Researcher: How does a small helical protein grip a site where charged side chains lie among tyrosine rings? The target is guanylate kinase from Mycoplasmatota, and the binder has 65 residues.

Target sequence: MLVLIGPSASGKTEIAKILIRDFGMKKLVTYTTRPARPGEQDGIDYHFVTVDEFKALDEAEEFVETTFYNGNYYGSRKRDVDMNKVVVLDPSGLNRLCALFGDSIVTVLLETAAETRIARMRMRGDREEDIARRISGDEAVFAPANMRRIDLVVQNNAADLKQLAADIHRFYCERMKKT

Starting binder: RRKMTAAEFLELLEDEDEKVADAFEDYLDENGLDGDAEEIAEYFREFMEENGIDPDKFEELLDLV

Backbone model:
């Protein structure tokens, strides 16, 4: 499975959408106890289940992890992890998947140049000392020590997310041939 | 100089975490909450606290408001 990780505005979610739409990858569909909204489809937007069904799966240790937001449960199922899927995660989620599934997980870090982030903060009028503090804080969160394994680091230079997605997909396919 | 709209905030939130975004939109609807991006971001801070969500995860998004 391909795991995308990166800070806000790194383009990770848009690249995941391109990989699904244009490169034949599939979404890792989340289970939820939230009722479907009009127009949502079971098995596409979410796996919509009852609380009792969710708790039975959780007691059977079927989920990678679970969360509880606004009175509803959310979870990704271990058996749904496969070679043709892509997911966006944080460092904690990346580390959990690597521990459970080993080399079948391919991890890609998307980076946004510090100069671009600094320019955005300056344009909205942030103080220079606050900008420096925030840049230093992000370096700590995405430090290599916080992530078990990163297989590829890519720079998001903004305008060509489709080419970036193509490069990531090529790397992924070549990596999966060697496993 | 350009101020973010409430719709742009919600789009960026969805890009960060689809589950949190969906849950927050239900929270807004259930409580009849609406406003500009600053008001929506303040409701999101309350939502994170109520749901035990680490605010550091969304710090960069909140900085754009």
């Amino acid at each position: 499975m391909l795991v995308l990780i990166g800070p806000s505005a790194s383009g990770k979610t848009e690249i995941a959408k391109i990989l699904i739409r244009d490169f034949g990858m599939k979404k890792l569909v989340t289970y939820t106890t939230r009722p479907a909204r009009p127009g949502e489809q079971d098995g596409i937007d979410y796996h919509f289940v009852t609380v009792d069904e969710f708790k039975a799966l959780d007691e059977a240790e079927e989920f990678v992890e679970t969360t509880f937001y606004n009175g509803n449960y959310y979870g990704s199922r271990k058996r749904d992890v496969d070679m043709n899927k892509v997911v966006v995660l944080d460092p904690s989620g990346l580390n959990r998947l690597c521990a459970l599934f080993g080399d079948s997980i391919v991890t890609v870090l998307l980076e946004t140049a510090a100069e671009t982030r600094i320019a955005r903060m300056r344009m909205r009028g942030d103080r220079e000392e606050d900008i420096a503090r925030r840049i230093s804080g992000d370096e700590a969160v995405f430090a290599p020590a916080n992530m078990r394994r990163i297989d590829l680091v890519v720079q998001n230079n903004a305008a060509d997310l489709k080419q970036l997605a193509a490069d990531i997909h090529r790397f992924y396919c070549e990596r999966m041939k060697k496993t | 100089r350009r101020k973010m709209t409430a719709a742009e905030f919600l789009e960026l939130l969805e890009d960060e975490d689809e589950k949190v975004a969906d849950a927050f939109e239900d929270y807004l609807d259930e409580n009849g909450l609406d406003g500009d991006a600053e008001e929506i971001a303040e409701y999101f801070r309350e939502f994170m606290e109520e749901n035990g969500i680490d605010p550091d995860k969304f710090e960069e998004l909140l900085d754009l408001v």

Modeller: It must suit both charged and aromatic surfaces. Every structure and outcome here is computed, not measured. Each candidate changes the template, the best binder so far, and is compared with it.

Researcher: Is E60H likely to hurt the interaction?

Modeller: No, predicted binding stays about the same, and the template stands. In binder helix 4, Glu60 hydrogen-bonds to the target's Ser8 backbone and pairs with its Arg117, but lies near its negative Asp138. Histidine merely grazes Asp138, so relieved repulsion may offset the lost bonds.

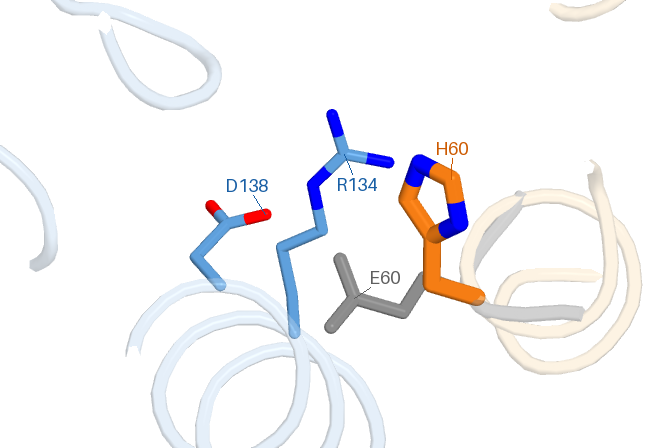
E60H near target Arg134 and Asp138, with the old side chain gray, the new one orange and target residues blue. The close-ups each come from a single predicted structure, whose polar contacts are dashed; the description keeps to bonds found in a majority of the models.

Researcher: Would N51K be preferred over the template?

Modeller: No, the template is predicted to bind far better. Asn51, in binder helix 3, rests against target Tyr69 and hydrogen-bonds to the backbone of target Asn70. The lysine candidate cannot be placed reliably; perhaps the long, charged chain cannot reproduce that close fit.

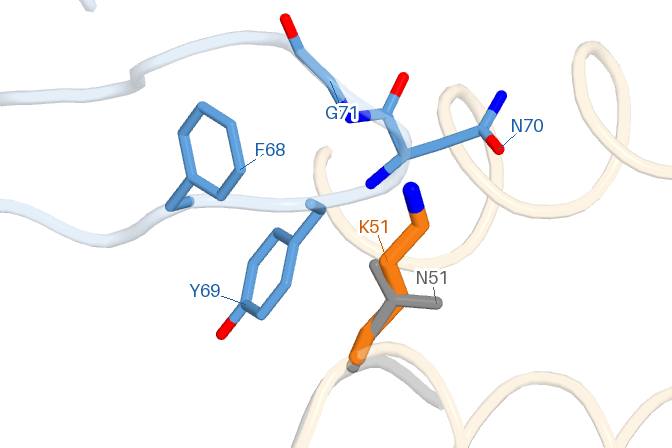
N51K overlaid on the earlier pose, beside target Tyr69 and Asn70.

Researcher: Give a verdict on E16P/K19L/D22P/A23Q: tighter, looser or the same?

Modeller: Far looser, by prediction, with no dependable pose. In the template, binder Glu16 bonds to target Ser8 and Lys12, Lys19 and Ala23 touch target Tyr69, and Asp22 pairs with target arginines. Prolines could also distort helices 1 and 2, but no single change can be blamed.

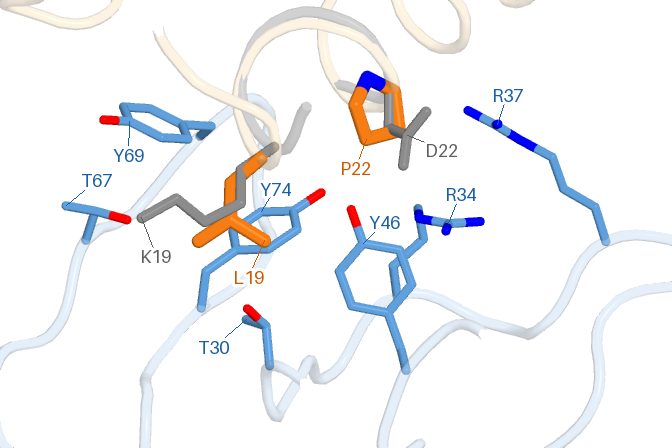
K19L and D22P overlaid on the earlier pose, near target Arg34, Arg37, Tyr69 and Tyr74.

Researcher: Is N51T predicted to bind more strongly?

Modeller: No, more weakly, and its placement is uncertain. Threonine is polar, but branched and shorter in reach. Since lysine also loses, the target's Asn70 backbone seems to suit asparagine's particular geometry.

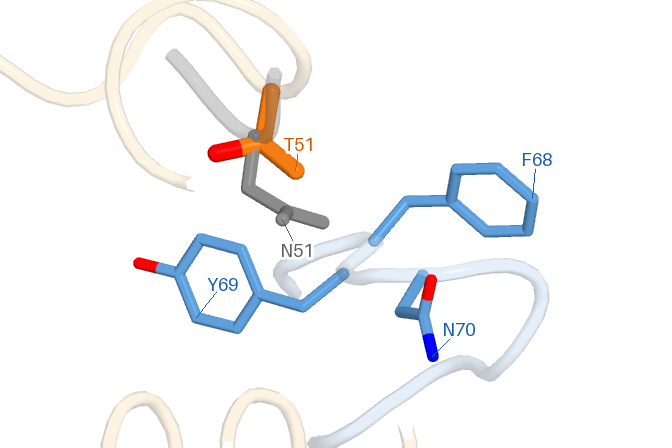
N51T beside target Phe68, Tyr69 and Asn70.

Researcher: In which direction does D22Q push binding?

Modeller: Sharply downward in the prediction, leaving the pose unresolved. Asp22, in binder helix 2, forms salt bridges with target Arg34 and Arg37 and a hydrogen bond to target Tyr46. Glutamine is longer and neutral, which suggests the short carboxylate is valuable despite the target's nearby Glu40.

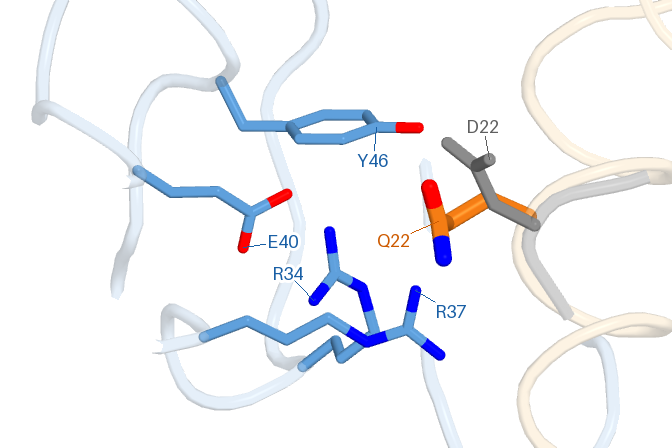
D22Q among target Arg34, Arg37, Glu40 and Tyr46.

Researcher: Is A23L/D26T/E30Y/D63E likely to hurt the interaction?

Modeller: Yes, it is expected to hurt badly, and no clear arrangement emerges. It removes the charge pairing binder Asp26 with target Arg37, replaces Glu30, which hydrogen-bonds to target Asn70, and enlarges Ala23 against target Tyr69. Binder Asp63 only brushes target Arg134. The effects cannot be separated.

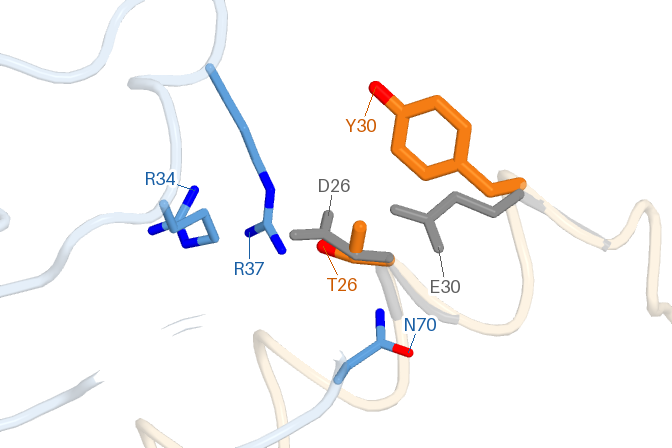
E30Y and D26T overlaid on the earlier pose, near target Arg34, Arg37 and Asn70.

Researcher: Would K19L/A23D/D63A/L64Q be preferred over the template?

Modeller: No, the template's computed binding is far better, and this candidate has no trustworthy pose. Binder Asp63 and Leu64 scarcely meet the target. Shortening Lys19 or putting a charge against target Tyr69 therefore seems the likelier cost, though neither is isolated.

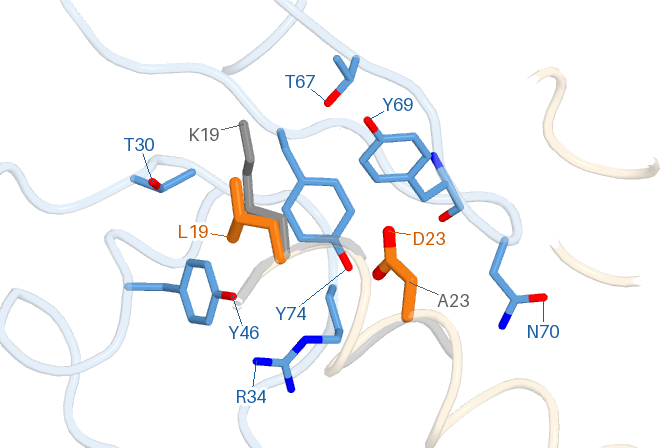
K19L and A23D overlaid on the earlier pose, near target Thr30, Tyr69 and Tyr74.

Researcher: Your verdict on A23M alone?

Modeller: Much looser in the model, with no settled placement. Binder Ala23 sets its methyl group against target Tyr69, apparently with little room to spare. Crowding could also contribute to the losses with glutamine, leucine and aspartate here.

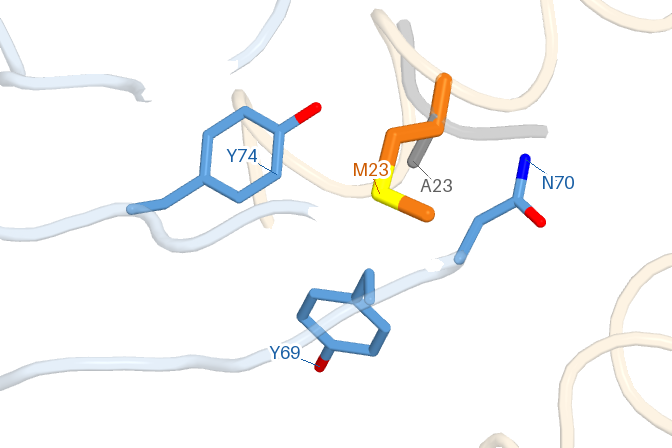
A23M beside target Tyr69, Asn70 and Tyr74.

Researcher: Is D15Y predicted to bind more strongly?

Modeller: No, it is predicted to bind more weakly. Asp15, in binder helix 1, lies against target Thr13, with a backbone hydrogen bond between them. A bulky ring might disturb that approach, but the new pose is too uncertain to tell.

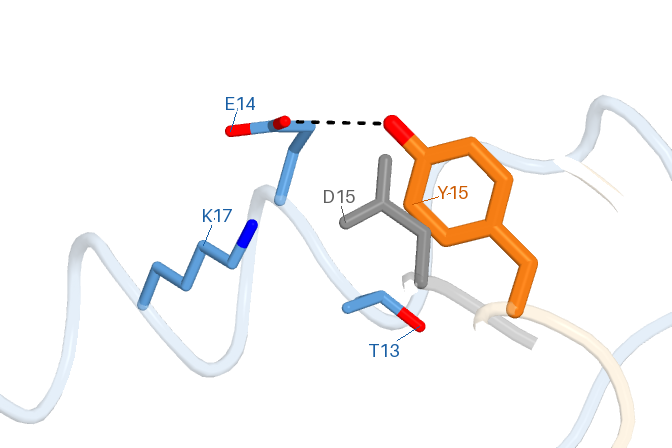
D15Y near target Thr13, Glu14 and Lys17.

Researcher: Which way does K19R push binding?

Modeller: Upward, by prediction, and this becomes the template. Lys19, in binder helix 2, nestles against target Thr30, Tyr69 and Tyr74. Arginine keeps that packing and reaches further into the target, touching Gly75, pairing with Glu65 and hydrogen-bonding to Thr67 and Ser76. The charge is unchanged, so its broad guanidinium group probably supplies the advantage.

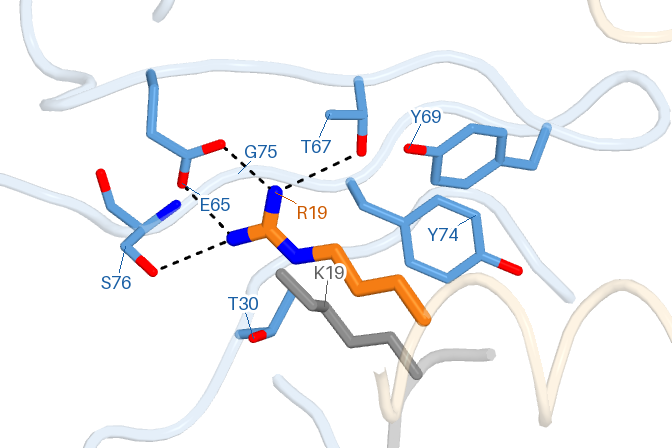
K19R among target Glu65, Thr67, Tyr69, Tyr74 and Ser76.

Researcher: Is E11D/R19K/E25L/Y27W likely to hurt?

Modeller: Yes, the predicted loss is large. Lysine at binder position 19 gives up the bonds to target Glu65, Thr67 and Ser76, plausibly the main cost. E25L also removes a salt bridge to target Arg37. Binder position 27 still touches target Asn70, while position 11 makes no lasting contact either way.

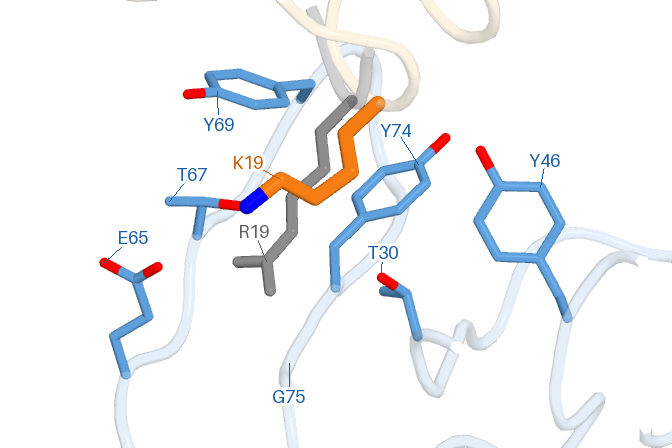
R19K near target Glu65, Thr67, Tyr69 and Tyr74.

Researcher: Would L12E/E25L/D56Y/E59S be preferred over the template?

Modeller: Yes, it is modelled to bind better, and all four changes carry forward. In binder helix 4, Asp56 has no steady partner, whereas tyrosine lies across target Gly137, Asp138 and Val141, hydrogen-bonding to Asp138 and the nearby backbone. Binder Leu25 trades the salt bridge with target Arg37 for packing, Ser59 skims target Arg134, and position 12 stays out of contact. Tyr56 is the likeliest contributor, but is not tested alone.

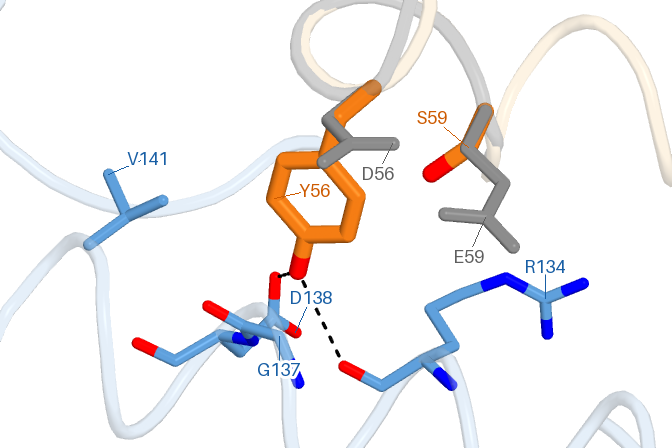
D56Y and E59S, with the old binder overlaid on the new pose, near target Arg134, Gly137, Asp138 and Val141.

Researcher: For N31R, tighter, looser or the same?

Modeller: About the same in the prediction, so it is not kept. Asn31, in binder helix 2, has no steady target contact, and arginine only brushes target Asn70. Binder Glu18 and Asp22 lose some packing without evident cost.

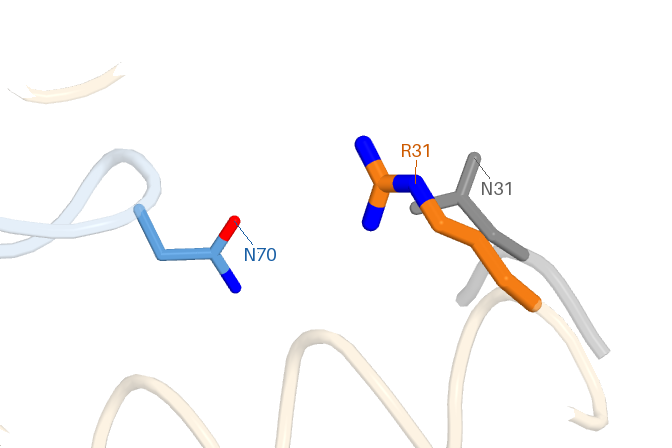
N31R near target Asn70.

Researcher: Is R19Y predicted to bind more strongly?

Modeller: No, its predicted binding is far weaker. Tyrosine still fits against the target's rings, but offers target Glu65 a hydrogen bond instead of a salt bridge and loses the bonds to Thr67 and Ser76. Binder Asp22 also switches its hydrogen bond from target Tyr46 to Tyr74. Filling this pocket appears insufficient without arginine's charge and donors.

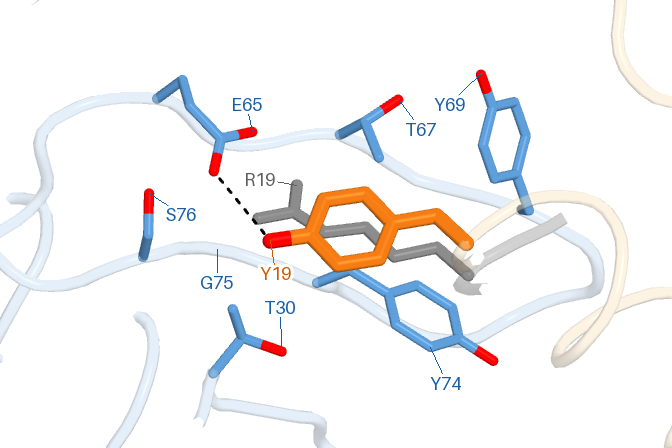
R19Y among target Glu65, Thr67, Tyr69, Tyr74 and Ser76.

Researcher: In which direction does A21G push binding?

Modeller: Upward, as computed, making this the template. Neither residue at this helix 2 position steadily touches the target, though binder Asp26 gains a salt bridge with target Arg34. The helix may settle differently, but direct contacts do not explain the gain.

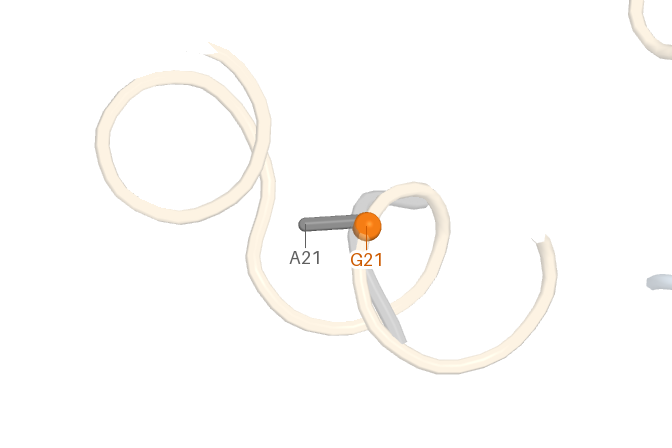
A21G, with no target residue close enough to be drawn.

Researcher: Is D26Q likely to hurt the interaction?

Modeller: No, predicted binding is about level, and the template stays. Binder Gln26 gives up the salt bridges to target Arg34 and Arg37, but still leans on Arg34 and hydrogen-bonds to target Asn72, which may compensate. Binder Asp63 also loses its pairing with target Arg133.

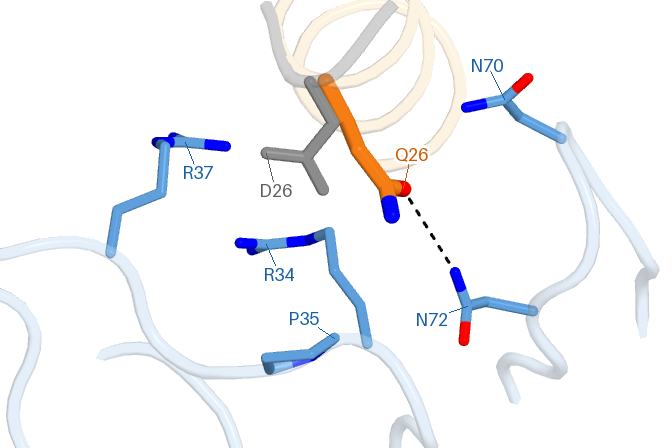
D26Q near target Arg34, Arg37 and Asn72.

Researcher: Which design is best overall?

Modeller: The one carrying L12E/K19R/A21G/E25L/D56Y/E59S. It is predicted to bind far better than the start, with a confidently modelled interface.

Final binder: RRKMTAAEFLEELEDEDERVGDAFLDYLDENGLDGDAEEIAEYFREFMEENGIDPYKFSELLDLV

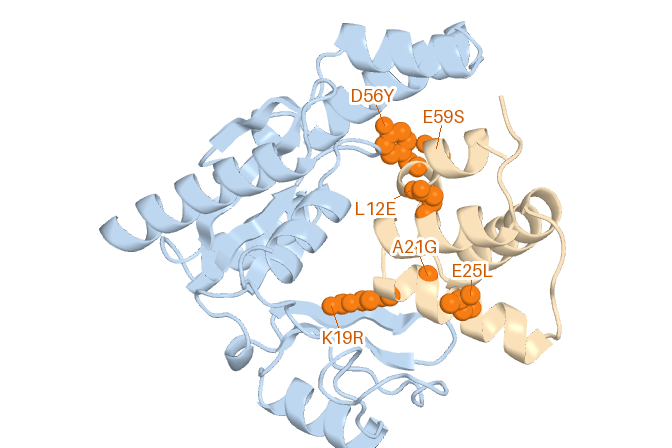
The final complex, with the target pale blue, the binder pale orange and side chains that differ from the start as orange spheres.

Researcher: What does this target want from a binder?

Modeller: The predictions favor an interface centred on binder helix 2. Position 19 wants arginine, lying along target Tyr69 and Tyr74 while bonding to Glu65, Thr67 and Ser76. Position 22 wants aspartate facing target Arg34 and Tyr46, and position 23 a small alanine against target Tyr69. Glycine at 21 seems to help indirectly.

Beyond that helix, they favor asparagine at 51 for the target's Asn70 backbone and, less certainly, tyrosine at 56 against the target helix around Asp138. Binder positions 26, 31 and 60 tolerate the replacements tried. The predictions argue against lysine or tyrosine at 19, losing the acid at 22, enlarging 23, lysine or threonine at 51, and tyrosine at 15.